Student: The target is a YolD-like family protein from Bacillus, possibly just one domain of it.

Its sequence: MLPEHVARLNPIIDEQQAEEFEAAIAYAMSVNKPLIFSIYESGVVNQLKGFTQYINYEKKMLHIKELSDDIHFVLLDDIVGVSYD

The starting antibody Fv, numbered sequentially along each chain: VH: QVQLVQSGAEVKKPGSSVKVSCKASGGIFNNLGISWVRQAPGQGLEWMGGIFPFFRKKNYAQKFQGRVTITADESTSTAYMELSSLRSEDTAVYYCARLDNNDDSHSSSNDNFGSIWGQGTTVTVSS VL: QSALTQPASVSASPGQSITISCTGTSSDDGDFDYLSWYQQHPGKAPKLLIFDYFHLASGVSHRFSGSKSGNTASLTISGLQAEDEADYYCSSLDYGLVEVFGTGTKVTVL

Predicted starting complex, target first:
Amino acid sequence: MLPEHVARLNPIIDEQQAEEFEAAIAYAMSVNKPLIFSIYESGVVNQLKGFTQYINYEKKMLHIKELSDDIHFVLLDDIVGVSYD
Amino acid sequence: QVQLVQSGAEVKKPGSSVKVSCKASGGIFNNLGISWVRQAPGQGLEWMGGIFPFFRKKNYAQKFQGRVTITADESTSTAYMELSSLRSEDTAVYYCARLDNNDDSHSSSNDNFGSIWGQGTTVTVSS
Amino acid sequence: QSALTQPASVSASPGQSITISCTGTSSDDGDFDYLSWYQQHPGKAPKLLIFDYFHLASGVSHRFSGSKSGNTASLTISGLQAEDEADYYCSSLDYGLVEVFGTGTKVTVL
């Protein structure tokens, strides 16, 4: 069970970080390469490595495919980190 | 399958502006990186700039900074490139191109990766 | 912006192999660098041959191959055919979505 103070902390990304994440996502989609995403979900930050195959415009939701071919649906607003592999 | 269809040929006078359109069909426009490339007669390919519509990310080649404006209209799936203060050396064929996989941006397979180019738009700048 | 230098022209007889170099300046290394090769016949839009240094685009003959060594990428055309007579360009895309085309190489089939 995670500590309660971790569950109550919502990471706040600033405008510069958001712009960096968006640039990385746009680049990786353009060149078809995977990214390592840090995703805040239910008070926990988890990492996901995968390809962004599609962005749902209305929901602002990424469809991220892992190397295992499993597909995850991730809200853009839940992403708190993006790095290149 | 994604197709990029560009507006027709234009003849312009020096000092004027031209706006070329690039309409995407058969794909998901917001997820497309669109690049603008020109080619003067007998010359090589020259990148002008690009846009990723979903994130509204725009980049321009330094040579064209201040003269080029690239925009996108998601409701019509159309990208635009406008070049101002035209000179005779701006006479060229102007292309739009998509740089990601085929018309299926959901694919992570390298076997399906390819680029799609518009048919080109000839712009002639003469007095 | 980076520059990508190619030889101006290359020629060979049918059935031979040729290699076209594409040499960048100092910053084209690492797994997230991206380099492509295009073929262009007169009056036509460019056609993608190779992406990400090594990978054949859909529908492209296996006579085409790409390689990389240091700051130089190479396109090899084996079993040269008349229809391979065209202009060839390398192109890079950096992390800022800035694209650069090479100077271009005219291939002549003798």
């Amino acid at each position: 069970m995670l500590p309660e103070h971790v569950a109550r902390l919502n990471p706040i990304i600033d405008e510069q970080q958001a712009e960096e994440f968006e640039a990385a996502i746009a680049y990786a989609m353009s060149v078809n390469k995977p990214l390592i995403f840090s995703i805040y979900e239910s008070g926990v930050v988890n990492q996901l490595k995968g390809f962004t195959q599609y962005i749902n415009y209305e929901k602002k939701m990424l469809h991220i495919k892992e190397l295992s071919d499993d597909i995850h649906f991730v809200l853009l607003d839940d992403i708190v980190g993006v790095s290149y592999d | 399958q994604v197709q990029l269809v560009q507006s027709g040929a234009e003849v312009k006078k020096p000092g004027s502006s031209v706006k070329v359109s690039c309409k995407a069909s058969g794909g998901i426009f917001n997820n497309l990186g669109i690049s603008w490339v020109r080619q003067a007669p007998g010359q090589g390919l020259e990148w002008m700039g690009g846009i990723f519509p979903f994130f509204r990310k725009k980049n321009y080649a330094q040579k064209f900074q201040g003269r080029v404006t690239i925009t996108a209209d998601e409701s019509t799936s159309t990208a635009y490139m406008e070049l101002s203060s035209l000179r005779s050396e701006d006479t060229a064929v102007y292309y739009c191109a998509r740089l990601d996989n085929n018309d299926d941006s959901h694919s992570s397979s390298n076997d399906n990766f390819g680029s799609i180019w518009g048919q080109g738009t000839t712009v002639t700048v003469s007095s | 912006q980076s520059a990508l230098t190619q030889p101006a022209s290359v020629s060979a007889s049918p059935g031979q192999s040729i290699t076209i170099s594409c040499t960048g300046t100092s910053s084209d290394d690492g797994d997230f660098d991206y380099l492509s090769w295009y073929q262009q016949h007169p009056g036509k839009a460019p056609k993608l041959l190779i992406f990400d240094y090594f990978h054949l685009a859909s529908g492209v003959s296996h006579r085409f191959s790409g390689s990389k060594s240091g700051n130089t990428a190479s396109l090899t055309i084996s079993g040269l055919q008349a229809e391979d007579e065209a202009d060839y360009y390398c192109s890079s895309l950096d992390y800022g979505l800035v694209e650069v085309f090479g100077t271009g190489t005219k291939v002549t089939v003798l």

Where is the site?

Tutor: It covers the target's helix from E22 to V31, loop residues N32 and K33, the strand from Q53 to N56, and Y57, L76 and Y84. Structures and outcomes alike come from a prediction model, with nothing measured in a lab. Each step edits the baseline, the best design so far. Binder residues are marked VH or VL.

Student: Does the variant with VL Y34→H and L97→F retain less affinity than the baseline?

Tutor: Yes, it is predicted to retain less. VL H34 still meets target V31, VL F97 still meets A26 and Y27, and VL L93 adds a backbone hydrogen bond to Y27. The contacts don't explain the loss.

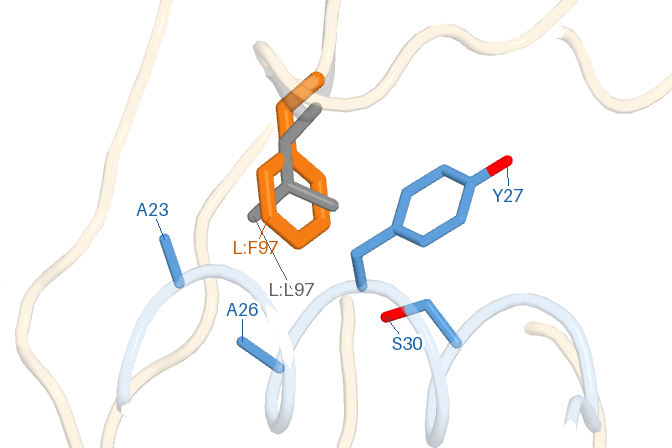
VL L97→F near target A26 and Y27, with the old side chain gray, the new one orange and target residues blue. In every panel, a dashed line is a polar contact in that particular model; a bond that most other predictions lack is treated as absent in the text.

Student: So if I introduce VH F54→Y and VL Y95→M, does binding go down?

Tutor: No, predicted binding holds about steady. VH Y54, in CDR-H2, loses target K60 but keeps I55 and Y57. VL M95, in CDR-L3, lies against Y27 and Y84 as the tyrosine does, so a ring seems optional there.

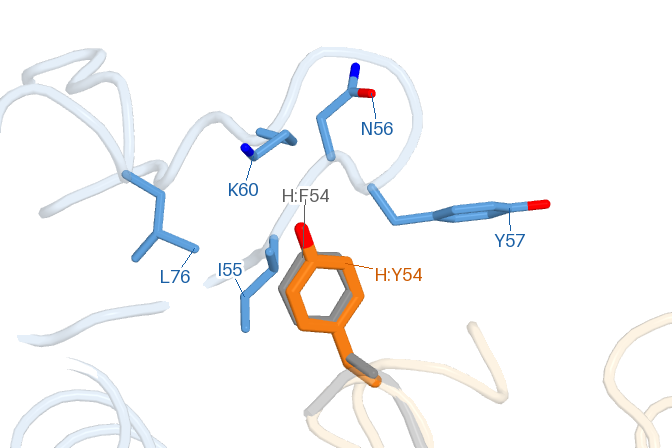
VH F54→Y near target I55, Y57 and K60.

Student: Tell me whether VH S108→E with VL F32→Y and Y34→W gains or loses affinity.

Tutor: Neither; computed affinity is about unchanged. VH 108 has no lasting contact either way. In CDR-L1, VL Y32 lets go of target Y27 and K33, while VL W34 stays on V31.

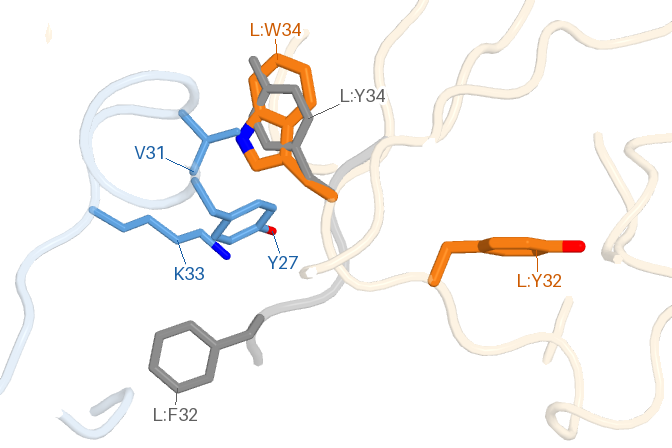
VL F32→Y and Y34→W near target Y27, V31 and K33.

Student: How do VH N101→R, D103→G and F113→L alter recognition of the target?

Tutor: Predicted recognition improves, and this becomes the baseline. All three sit in CDR-H3. Where VH N101 only grazes target N32, the arginine forms a backbone-to-backbone hydrogen bond with S30. The other two make no steady contact before or after. The loop may settle better, but no single edit can take the credit.

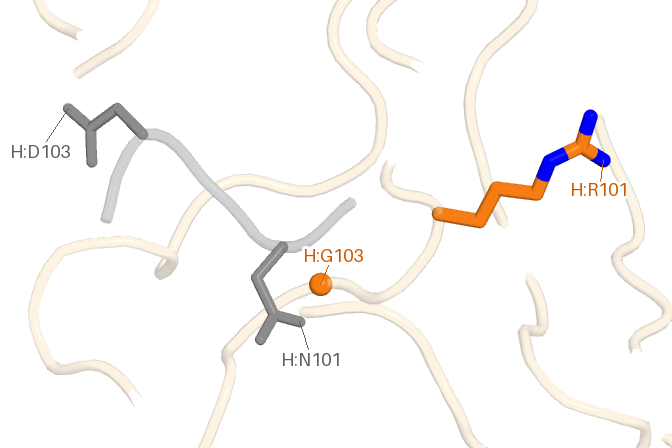
VH N101→R and D103→G, with no target residue close enough to draw.

Student: Do VH K57→I and VL Y34→F help or hurt?

Tutor: They help in the prediction, and both carry forward. VH I57 keeps the contact with target A23, and VL F34 those with V31 and K33. Shedding a charge and a hydroxyl may suit the nonpolar alanine and valine. The pose also shifts, with VH R101 trading its S30 bond for packing against M29 and N32.

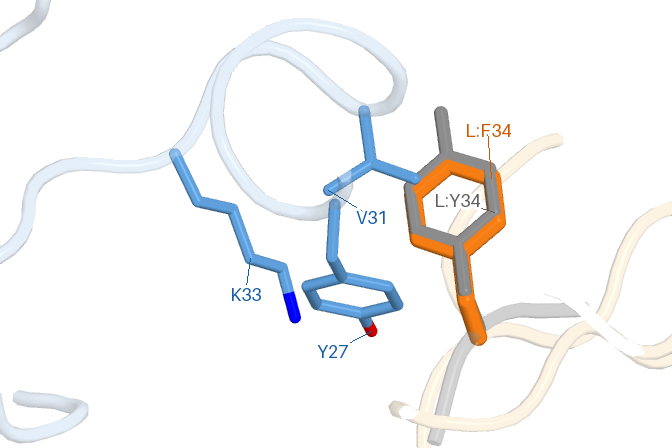
VL Y34→F near target Y27, V31 and K33.

Student: For VH R101→P with VL Y95→R, which way does binding move?

Tutor: No real change is predicted, so the baseline stays. VH P101 keeps target N32 but gives up M29 and a hydrogen bond to the T52 backbone, which suggests those are dispensable here. VL R95 still lies along Y27 and Y84, as a long side chain can.

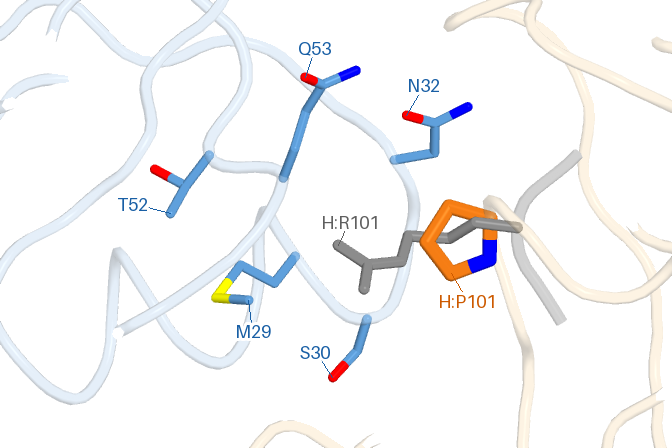
VH R101→P near target M29, N32 and T52.

Student: Does the variant with VH F54→Y, VH I57→V and VL F34→L retain less affinity?

Tutor: Yes, far less, by prediction. VH Y54 keeps target I55 and Y57, but the shorter VH V57 hardly reaches A23, and VL L34 keeps V31 while losing K33. Lost reach at those two positions is a plausible cause.

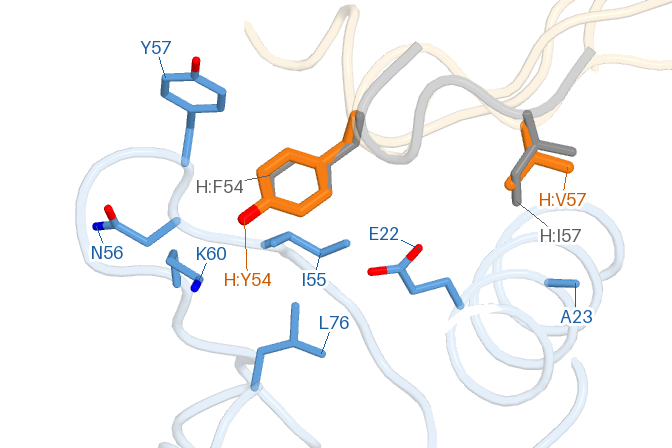
VH F54→Y and I57→V near target A23, I55 and Y57.

Student: If I introduce VL Y95→W and L97→I, does binding go down?

Tutor: Yes, predicted binding drops sharply. VL W95 only brushes target Y27 and Y84, and VL I97 loses its hold on Y27. Both remain hydrophobic, so shape probably matters: tryptophan is bulkier, and isoleucine branches nearer the backbone.

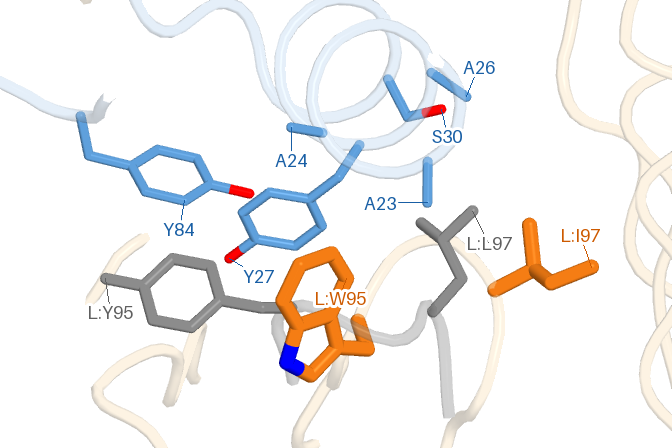
VL Y95→W and L97→I near target Y27 and Y84.

Student: Does VH F55→I with VH L99→I and VL Y95→R gain or lose affinity?

Tutor: It loses a great deal of modelled affinity. VH I55 keeps target E22 and picks up A26, but loses I25 and I55. The pose shifts, and VH N31 and R101 leave M29. VH 99 is marginal either way and VL R95 keeps its contacts, so I suspect the missing ring that bridges helix and strand.

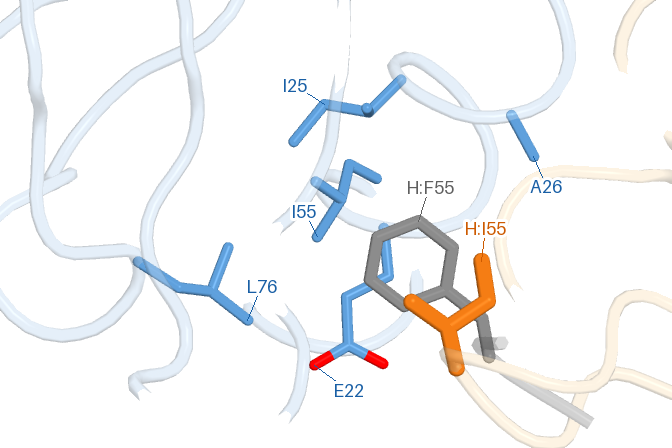
VH F55→I near target E22, I25, A26 and I55.

Student: How do VL F34→L and L97→G alter recognition?

Tutor: Predicted recognition worsens greatly. VL L34 again loses target K33, and glycine has no side chain to cover Y27. New contacts from VH F52 and N110 apparently don't compensate.

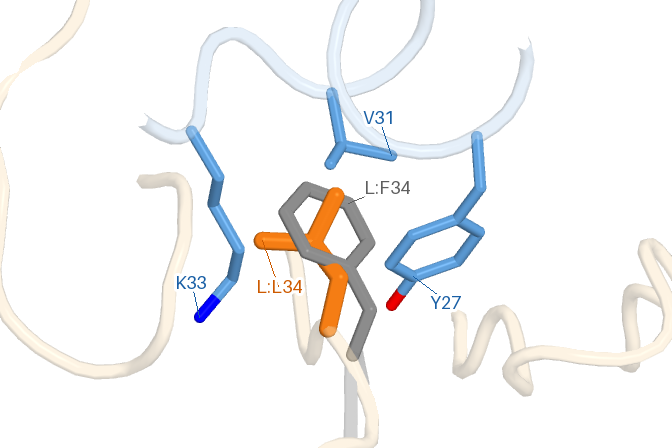
VL F34→L near target V31 and K33.

Student: Do VH I57→V and L113→F help or hurt?

Tutor: They are predicted to hurt. VH V57 again falls short of target A23. The restored VH F113 presses on V31 and N32, which leucine only skims, while VL F34 loses K33. Either the gap or crowding could be responsible.

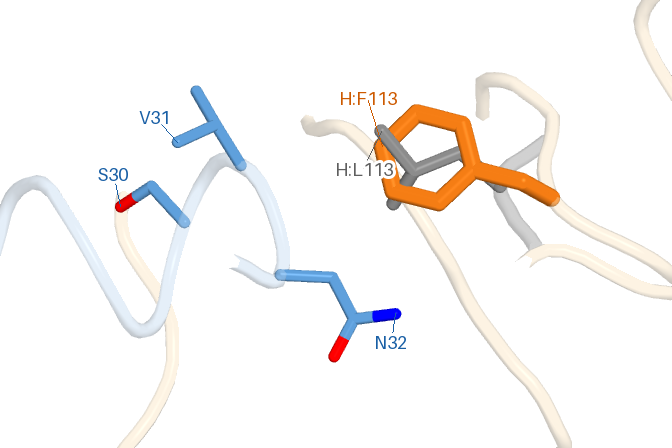
VH L113→F near target S30, V31 and N32.

Student: For VH F52→A, R101→N and H106→D, which way does binding move?

Tutor: Steeply downward, in the model. VH A52 scarcely reaches target A26, and VH N101 keeps only N32. VH D106 loses the histidine's packing on L67 and hydrogen bond to D69, which may repel it. Since proline at VH 101 is tolerated with similar contacts, the other two edits look likelier causes.

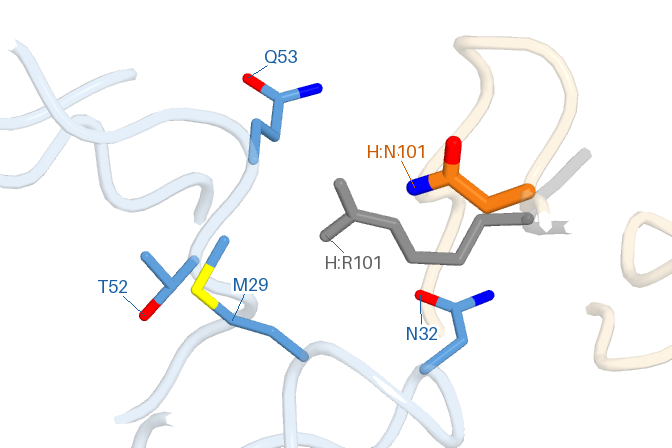
VH R101→N near target M29, N32 and T52.

Student: Does the variant with VH F54→S, VH F55→L and VL L97→F retain less affinity?

Tutor: Yes, much less is predicted. VH S54 keeps target I55 but loses Y57, and VL F97 swaps Y27 for A26. VH L55 keeps the phenylalanine's contacts and adds A26. Thinner cover on the two target tyrosines may be the cost, although VH R56 now reaches Y57.

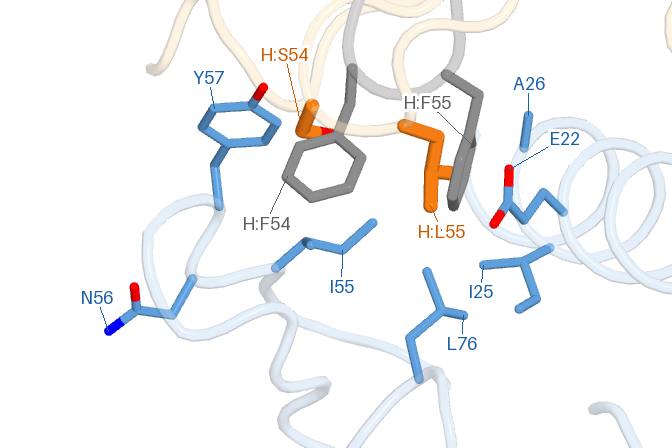
VH F54→S and F55→L near target I25, I55 and Y57.

Student: If I introduce VH P53→I and D100→G, does binding go down?

Tutor: No, predicted binding goes up, and both edits join the baseline. VH 53 has no steady contact before or after. VH G100, unlike the aspartate, hydrogen-bonds backbone to backbone with target S30, perhaps because glycine lets the loop come closer. The pose shifts, bringing VH F52 onto M29 and VL L97 onto A26, while VH R101 leaves M29.

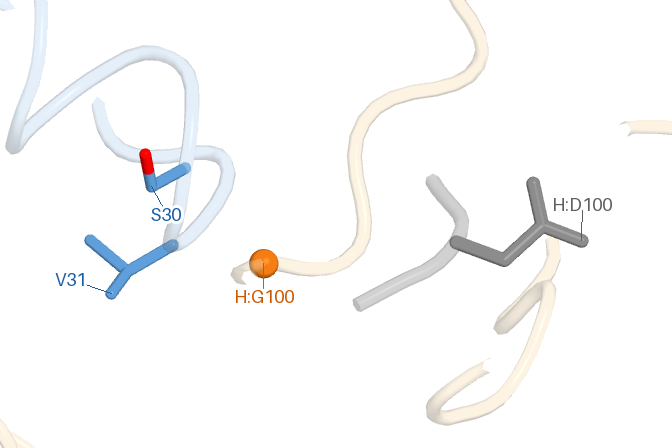
VH D100→G near target S30 and V31.

Student: Tell me whether VH L99→N with G100→P gains or loses affinity.

Tutor: It loses heavily in the prediction. VH N99 gives up a faint touch on target S30, and VH P100 loses the backbone bond there. Proline's rigidity and missing amide hydrogen could explain that. The pose shifts too, taking VL L93 off Y27.

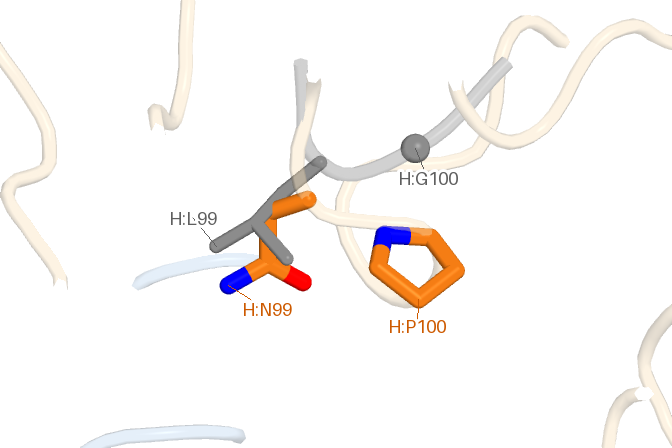
VH L99→N and G100→P, with no target residue close enough to draw.

Student: How do VH N102→Y and VL D94→W alter recognition?

Tutor: Computed recognition becomes far worse. VH Y102 loses the asparagine's contact with target N32. VL 94 only grazes Y27 either way, but neighboring VL Y95 moves from Y27 to A23. The added bulk may disturb both loops.

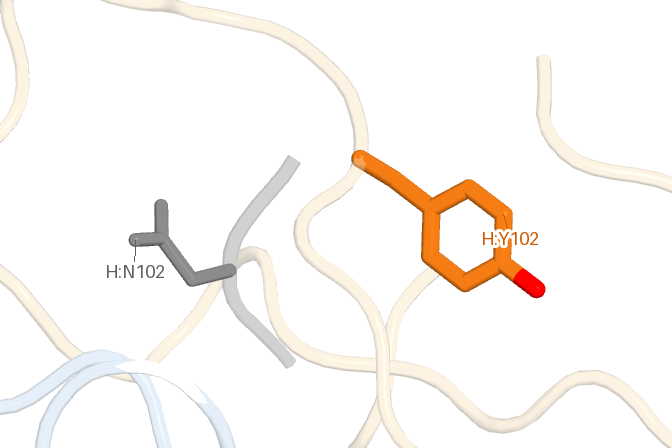
VH N102→Y, with no target residue close enough to draw.

Student: Do VH F54→Y and I57→V help or hurt?

Tutor: The model says they hurt. VH Y54 keeps target I55, Y57 and L76 but loses N56, and VH V57 again barely reaches A23. Valine is the stronger suspect: every step containing it loses, whereas VH Y54 also appears in a neutral one.

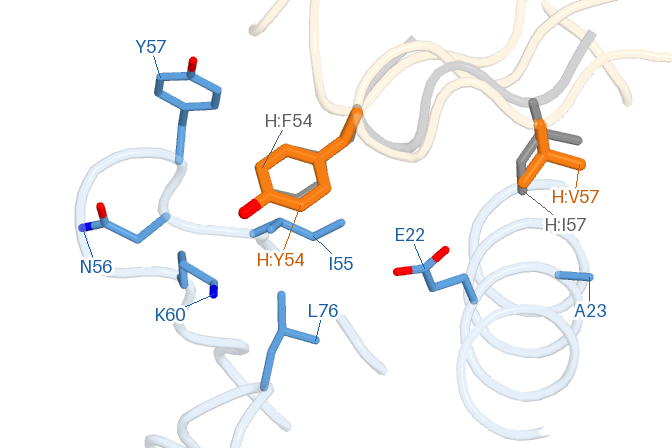
VH F54→Y and I57→V near target A23, I55, N56 and Y57.

Student: Which design comes out best?

Tutor: The one carrying VH P53→I, K57→I, D100→G, N101→R, D103→G and F113→L, plus VL Y34→F. Its predicted binding is far better than the start's, with a confidently modelled interface.

Its sequence: VH: QVQLVQSGAEVKKPGSSVKVSCKASGGIFNNLGISWVRQAPGQGLEWMGGIFIFFRIKNYAQKFQGRVTITADESTSTAYMELSSLRSEDTAVYYCARLGRNGDSHSSSNDNLGSIWGQGTTVTVSS VL: QSALTQPASVSASPGQSITISCTGTSSDDGDFDFLSWYQQHPGKAPKLLIFDYFHLASGVSHRFSGSKSGNTASLTISGLQAEDEADYYCSSLDYGLVEVFGTGTKVTVL

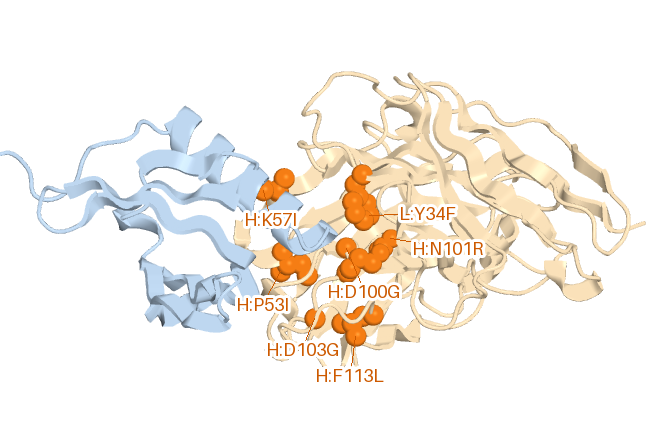
The final complex, with the target pale blue, the binder pale orange and side chains that differ from the start as orange spheres.

Student: So what does this target want from a binder?

Tutor: The predictions favor hydrophobic cover across its helix and strand: phenylalanines at VH 52, 54 and 55 over A26, M29, I25, I55 and Y57, with isoleucine at VH 57 reaching A23. They favor glycine at VH 100, in a CDR-H3 whose backbone bonds to S30, and asparagine at VH 102 against N32.

On the light chain, they favor an aromatic such as VL F34 over V31 and K33, leucine at VL 97 on Y27, and tyrosine or a long flexible side chain at VL 95. VH N31's hydrogen bond to the I55 backbone and VL D52's salt bridge to K33 are present at start and finish, though never edited.

They argue against shrinking the CDR-H2 contacts, leucine at VL 34, proline at VH 100, and large rings at VH 102 or VL 94, as well as tryptophan at VL 95 or replacing VL L97. Because every step combines edits, each single-position preference remains an inference.